One lysine of the target sits where the binder's first helix, a loop and its third helix converge, offering both a positive charge and a long hydrocarbon stem. The target is a ubiquinol-cytochrome c chaperone domain-containing protein from Pleomorphomonas, possibly one domain of it, and the binder is a 67-residue miniprotein. Every structure and outcome here reflects how a computer model sees the interface, not a laboratory measurement.

Target sequence: MVFGLFRQKASARVAPLYEGLMRASRQPAFYAGLGVADSVEGRLEMLMLHVGLAVHRLSREAAGRETARHLSEVFIDDMERSLREIGYDDSGLKRRLKKVVGAFYGRAEATAAALGSDRPAALADTLARNIYGGAADPRHVACLADYVRGFARRLDDTSVDELVAGALPSLMPSSIPAGEPAIPDLEP

Starting binder: MKDPSSSYYAKVLMEFYEIIYFGLNKSEAQKVINKIKKEAKKFKDDPEVQEVVKEQVKKIEEYMKKL

The predicted pose of the binder on its target:
């Protein structure tokens, strides 16, 4: 996949931001420690989560809306390229793109709504459904929810100008507290 | 690597979401519809593009009735 990072085009302005979001989504702790599926599907869900958070942050200010649009386009262009490399013909590609675009905006809206909700469980419920497919360890979901809240707060604390320049905040997911099993205790 | 037809197809799908996500007003949404219809002429022989254009324009028009 040759994308953004290796290109010197008019859209190069969002490439550092997109690459940073991609790196953030690939942090091993999500997969090894928080039970996110280490599969094409799970990695795509995490990428959509991170890009969606950035698009939401940028879109709340008029100065960030063009960058939010370009970031969404870069993500979709990356998906189109990946599908083409797999070998989808034109009709199969269009059908798959329709699903990807719908999933991206649907998840971005659901996560943004959950972050803005006064119901404490809203984000955990959204993540359990979207990231884990429903059957998830509540402690993994809680840790991921804490990460998402923290990342969203750091995005809020970063100016639009800094984000446009690619100054993506860094955050690592928390581990499950020591001394408590992630899986139900088994009797000796 | 980009195919103009598939790239435009994806762009049309994104236009409705951008309207609702960024809260465009009726006048702005109508400009998006006009742009979509104008550009769709370049793909008049692509039935999948023509169908998605019809679908998305209809969705935008239904959204505009609520504004």
């Amino acid at each position: 996949m040759v994308f953004g990072l290796f290109r010197q085009k008019a859209s190069a302005r969002v490439a550092p931001l997109y690459e940073g979001l991609m790196r953030a989504s690939r942090q091993p702790a999500f997969y090894a420690g928080l039970g996110v599926a280490d599969s094409v599907e799970g990695r795509l869900e995490m990428l959509m989560l991170h890009v969606g958070l950035a698009v939401h942050r940028l879109s709340r200010e008029a100065a960030g809306r063009e960058t939010a649009r370009h970031l969404s386009e870069v993500f979709i262009d990356d998906m189109e390229r990946s599908l083409r490399e797999i070998g989808y013909d034109d009709s199969g590609l269009k059908r798959r793109l329709k699903k990807v675009v719908g999933a991206f905006y649907g998840r971005a809206e659901a996560t943004a709504a959950a972050l803005g909700s006064d119901r404490p469980a809203a984000l955990a419920d959204t993540l359990a459904r979207n990231i884990y497919g429903g059957a998830a360890d509540p402690r993994h979901v809680a840790c991921l929810a804490d990460y998402v809240r923290g990342f969203a707060r750091r995005l809020d604390d970063t100016s639009v100008d800094e984000l446009v320049a690619g100054a993506l905040p860094s955050l690592m997911p928390s581990s499950i507290p020591a001394g408590e099993p992630a899986i139900p205790d088994l009797e000796p | 690597m980009k195919d103009p037809s598939s790239s435009y197809y994806a762009k049309v799908l994104m236009e409705f979401y951008e309207i609702i996500y960024f809260g465009l007003n009726k006048s702005e949404a109508q400009k998006v519809i006009n742009k979509i219809k104008k550009e769709a002429k370049k793909f008049k022989d692509d039935p999948e593009v023509q169908e998605v254009v019809k679908e998305q324009v209809k969705k935008i028009e239904e959204y505009m009735k609520k504004l």

That lysine is K94. From there, the binder's first helix runs along the target's helical face, past I76, V101 and Y105 toward R65. Each variant is compared with the parent, the best design so far, and edited residues always belong to the binder.

L13F and M14I change the middle of the first helix, where L13 rests against the target's K98 and V101, and M14 against S72, E73, I76, V101 and Y105. The pair is predicted to weaken binding severely. The variant has no reliable placement on the target, so contacts cannot explain the loss, though two stiffer side chains may fit poorly together.

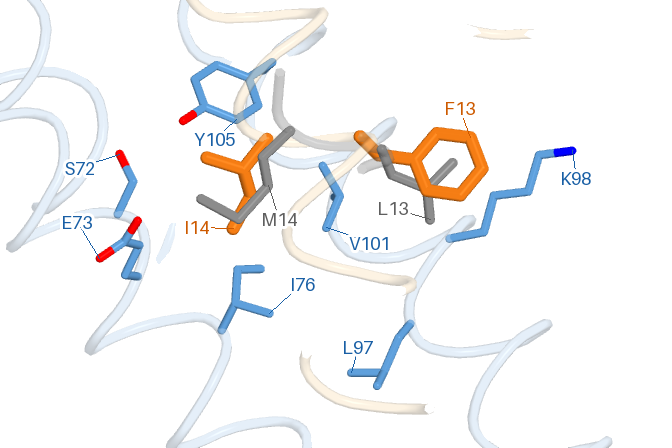
M14I and L13F near the target's I76, K98, V101 and Y105, with old side chains gray, new ones orange and target residues blue. In every panel, a dashed line is a polar contact in that particular model; the text follows the consensus of the predictions, so the two can differ.

E18N and D46S remove two acids. E18 lies against the target's R69, close to the like charge of E73, while D46, in a loop, pairs with K94. Predicted binding is about unchanged. N18 still meets R69, and both D46 and E48 lose their salt bridges to K94. New bridges from binder D3 to target R84 and binder E15 to target R69 may compensate. The parent stays.

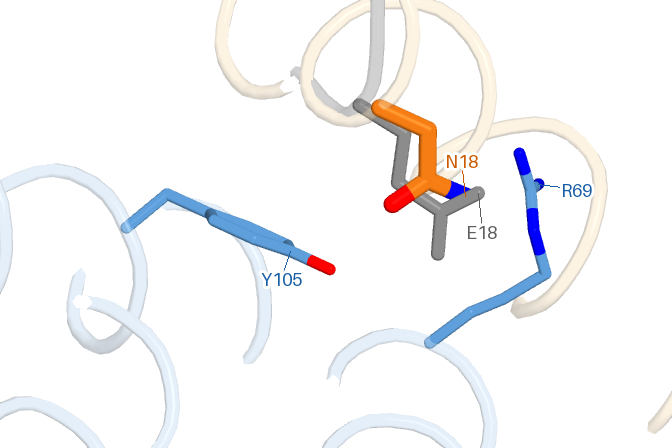
E18N beside the target's R69 and Y105.

S6V replaces a serine near the start of the first helix that touches the target's L93. This edit is predicted to strengthen binding. Valine reaches E80, D90, L93 and K94, and binder K11 gains a salt bridge to target E73. A branched nonpolar side chain probably fills the space between the leucine and its charged neighbors better. This variant becomes the parent.

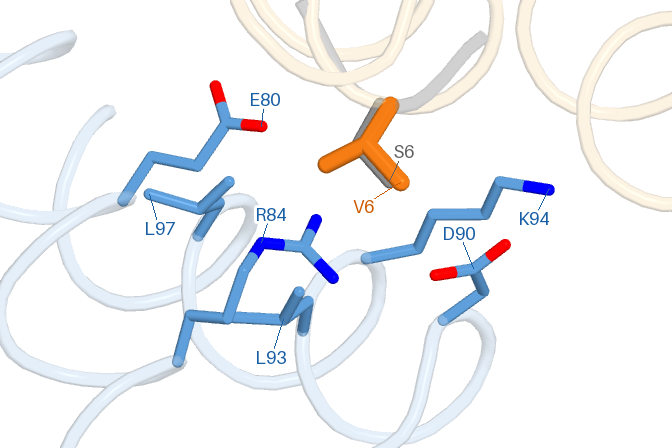
S6V among the target's E80, D90, L93 and K94.

L13T and M14V shrink the residues lying against the target's K98 and V101 and, for M14, the patch around I76. A large drop in binding is predicted. T13 keeps only K98, V14 gives up S72 and E73, and binder K11 loses its bridge. Shortening both neighbors may leave this parent's interface underfilled, so neither edit is kept.

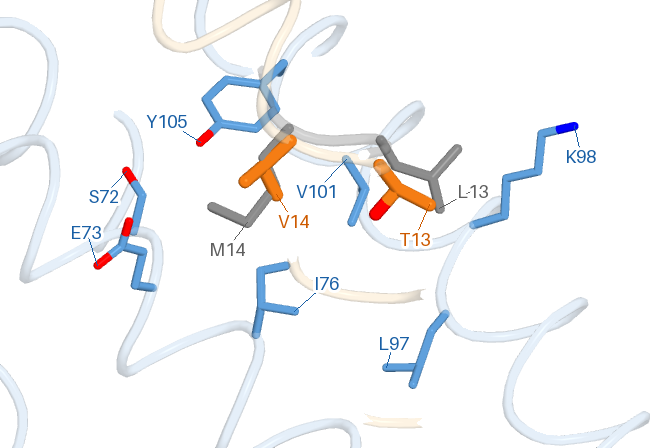
M14V and L13T facing the target's I76, K98, V101 and Y105.

K2L, D3I and E48K alter three charges. K2 has no lasting contact in this parent, D3 sits near the target's acidic D90, and E48, on the third helix, hydrogen-bonds to S91 and pairs with K94. Together they are predicted to diminish binding greatly. L2 and I3 only graze target F3, while K48 touches K94 without either polar bond. Placing lysine against lysine is a plausible cause, though it is not tested alone.

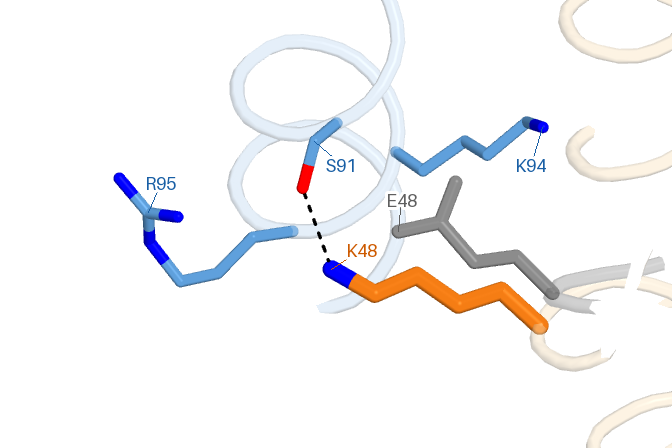
E48K beside the target's S91, K94 and R95.

Next come D3K, M14L and Y17L. D3 neighbors the target's D90, M14 covers the I76 patch, and Y17 lies on V101 and Y105. The model predicts much weaker binding. It settles on no dependable arrangement of the two proteins, leaving the responsible edit unknown.

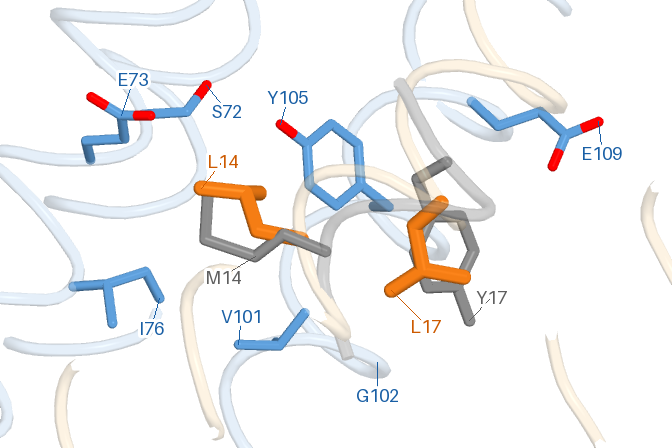
M14L and Y17L near the target's I76, V101 and Y105.

V6G removes the side chain nestled among the target's E80, D90, L93 and K94. This is predicted to weaken binding sharply. Glycine merely brushes its surroundings, and binder K11 loses its bridge. Valine now outperforms both serine and glycine, suggesting that this space rewards nonpolar bulk, although glycine may also loosen the helix. V6 stays.

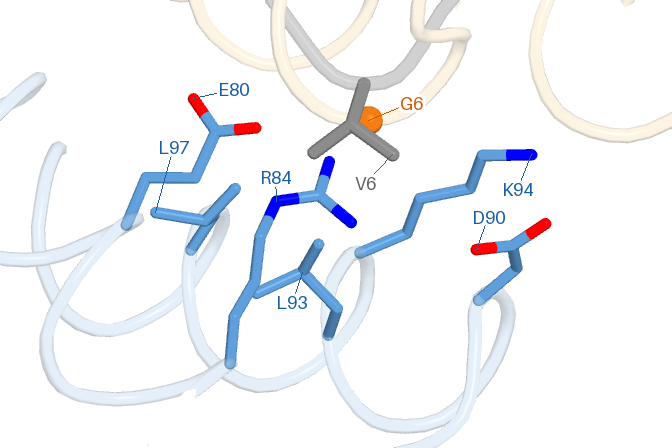
V6G among the target's E80, R84, L93, K94 and L97.

K11N and L13A change the lysine paired with the target's E73 and the leucine on K98 and V101. Binding is predicted to diminish substantially. N11 holds no lasting contact and A13 scarcely reaches either partner. The lost charge pair, the lost packing or both could be responsible.

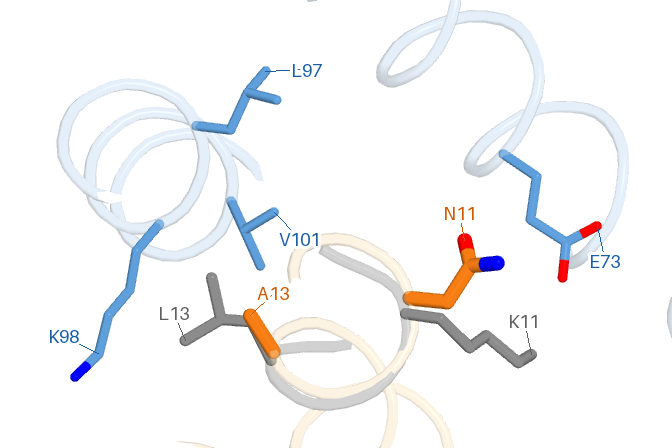
L13A and K11N opposite the target's E73, K98 and V101.

D3Y, Y9A and L13Q replace residues next to the target's D90, against K94, and against K98 and V101, respectively. The combination is predicted to weaken binding heavily. Y3 finds R84 and Q13 hydrogen-bonds to the backbone of K98, but A9 loses touch with the target. Uncovering the stem of K94 may cost more than the new contacts return, and the parent again stands.

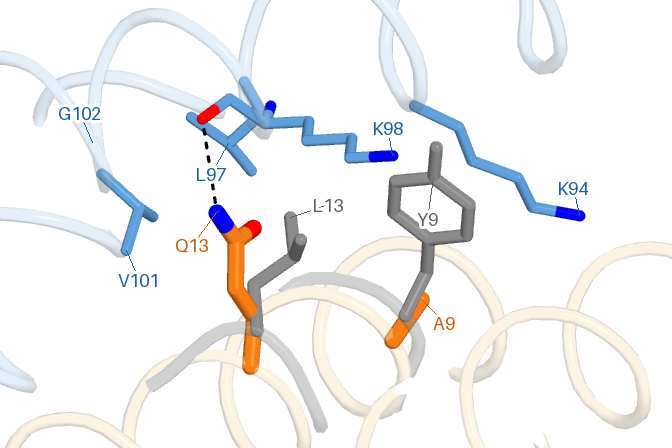
L13Q and Y9A by the target's K94, K98 and V101.

P4D and L24Y lie in loops flanking the first helix, and V52N in the third helix. None of the old residues has a lasting target contact. The three are predicted to boost binding. Y24 lies against the target's R65 and hydrogen-bonds to R69, while D4 and N52 remain unengaged. Tyrosine suits arginines, offering a flat ring and a hydroxyl, so it may contribute, but no variant isolates it. All three edits carry forward.

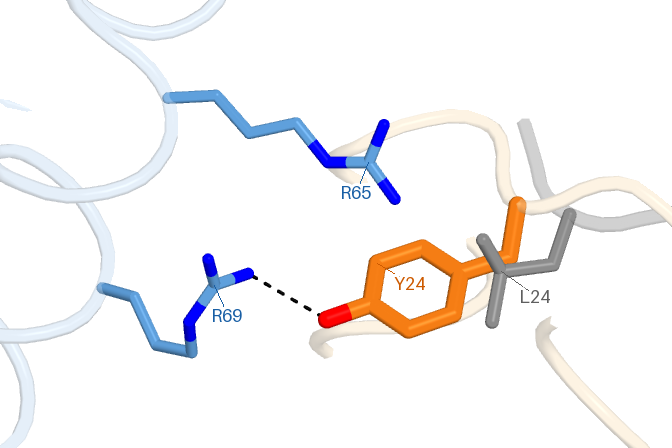
L24Y beside the target's R65 and R69.

A10T and M14V sit one helical turn apart. A10 only skims the target's I76 and L97, while M14 spans S72, E73, I76, V101 and Y105. Stronger binding is predicted, and this becomes the parent. T10 now presses on L97, and V14 keeps I76 and V101. M14V fared badly alongside L13T, so context appears to matter: added bulk at position 10 may complement the smaller residue at 14.

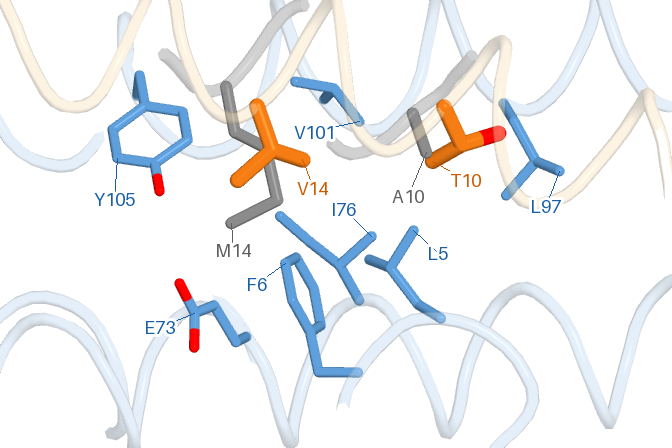
M14V and A10T near the target's I76, L97 and V101.

K2V and S5L make the binder's N-terminal end more hydrophobic. K2 is unengaged, and S5 lightly touches the target's D90 and K94. The pair is predicted to diminish binding. Neither new side chain finds a partner, while binder D46 loses its bridge to K94 and binder E48 its hold on S91. A shift in the binder's seating may be the cause, and both edits are dropped.

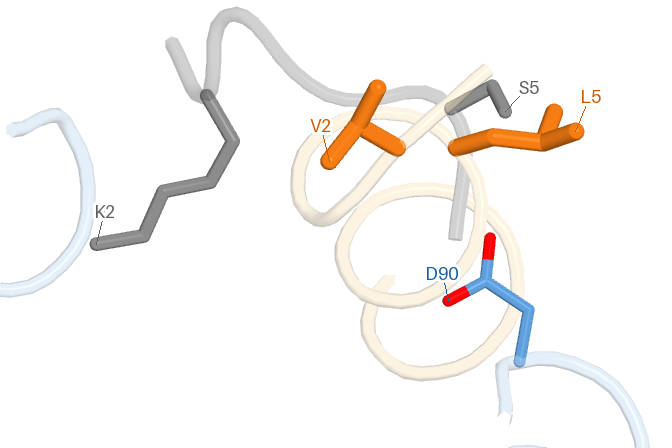
K2V and S5L near the target's D90, with the old binder superimposed on the new pose.

E15S replaces a residue with no lasting contact, and Y17H changes the ring lying on the target's V101, G102 and Y105. The prediction shows no real change in binding. S15 stays unengaged, while H17 keeps V101 and Y105, suggesting that a smaller ring can cover the essential surface. The parent is retained.

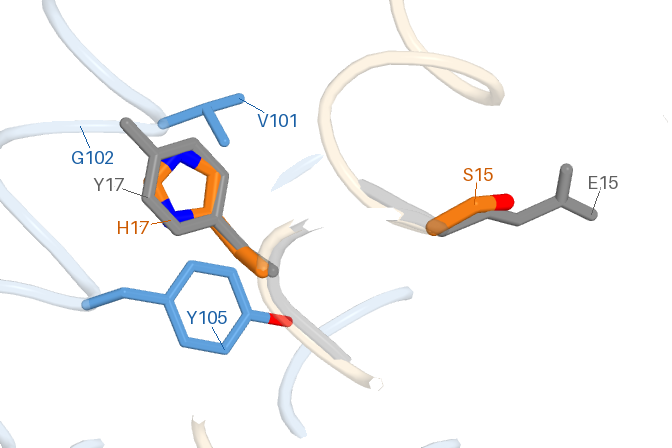
Y17H and E15S near the target's V101, G102 and Y105.

In Y9F, L13T and M64I, the old residues touch the target's K94, its K98 and nothing steadily, respectively. Predicted binding holds about level, so the parent stays. F9 lies along both lysines, T13 meets K98 and V101, and binder N52 hydrogen-bonds to K98. The hydroxyl of Y9 seems dispensable. L13T with V14 is also tolerated here, so its earlier loss probably depended on the surrounding residues.

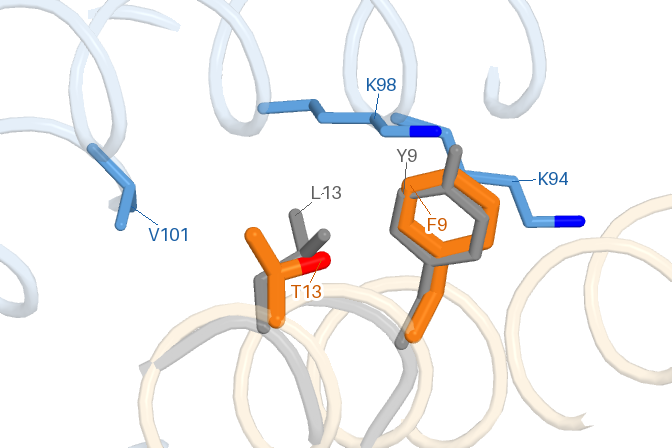
L13T and Y9F against the target's K94, K98 and V101.

Y17H returns with S27E, in the second helix. Y17 covers the target's V101, G102 and Y105, whereas S27 has no lasting contact. Binding is again predicted to stay much the same. H17 gives up only G102 and E27 finds no partner, supporting the idea that either ring serves. Neither edit is adopted.

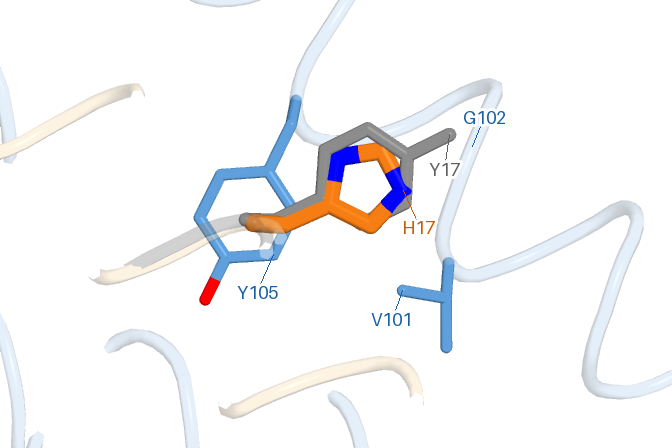
Y17H over the target's V101, G102 and Y105.

The best design carries P4D, S6V, A10T, M14V, L24Y and V52N. It has a confidently modelled interface and is predicted to bind far more strongly than the start. In this model, binder D4 pairs with target R84, while Y24 is no longer among the steady contacts.

Best binder: MKDDSVSYYTKVLVEFYEIIYFGYNKSEAQKVINKIKKEAKKFKDDPEVQENVKEQVKKIEEYMKKL

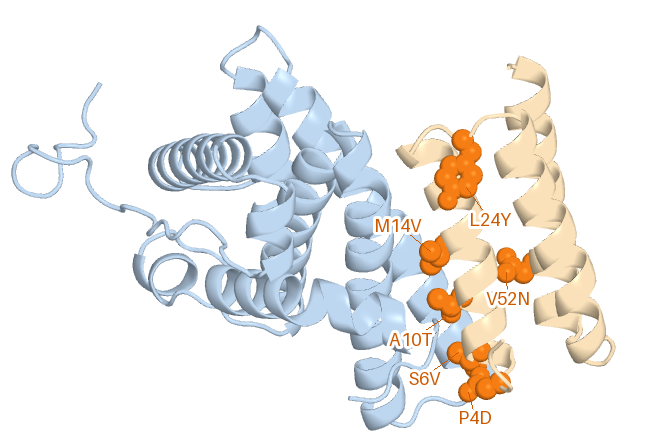
The whole final complex, with the target pale blue, the binder pale orange and side chains that differ from the start as orange spheres.

The predictions favor a binder whose first helix lays compact, largely nonpolar side chains along the target: valine at 6 against L93 and K94, the clearest single gain, and threonine at 10 with valine at 14 over L97, I76 and V101. Position 13 takes leucine, or threonine in a suitable context, against K98. Rings suit position 9, along the stem of K94, and position 17, over V101 and Y105. Binder Y21 and F22, never edited, cover the far end around target V55, Y105 and R69.

Around that strip, the favored design answers the target's positive charges with acids: D4 at R84, E48 and the apparently less essential D46 at K94, and E55 at K98. The predictions argue against glycine at 6 and, less certainly because the edits came in groups, against lysine at 48, alanine at 9 or 13, hydrophobic residues without partners near the N-terminus, and changing 13 and 14 together without regard to their neighbors.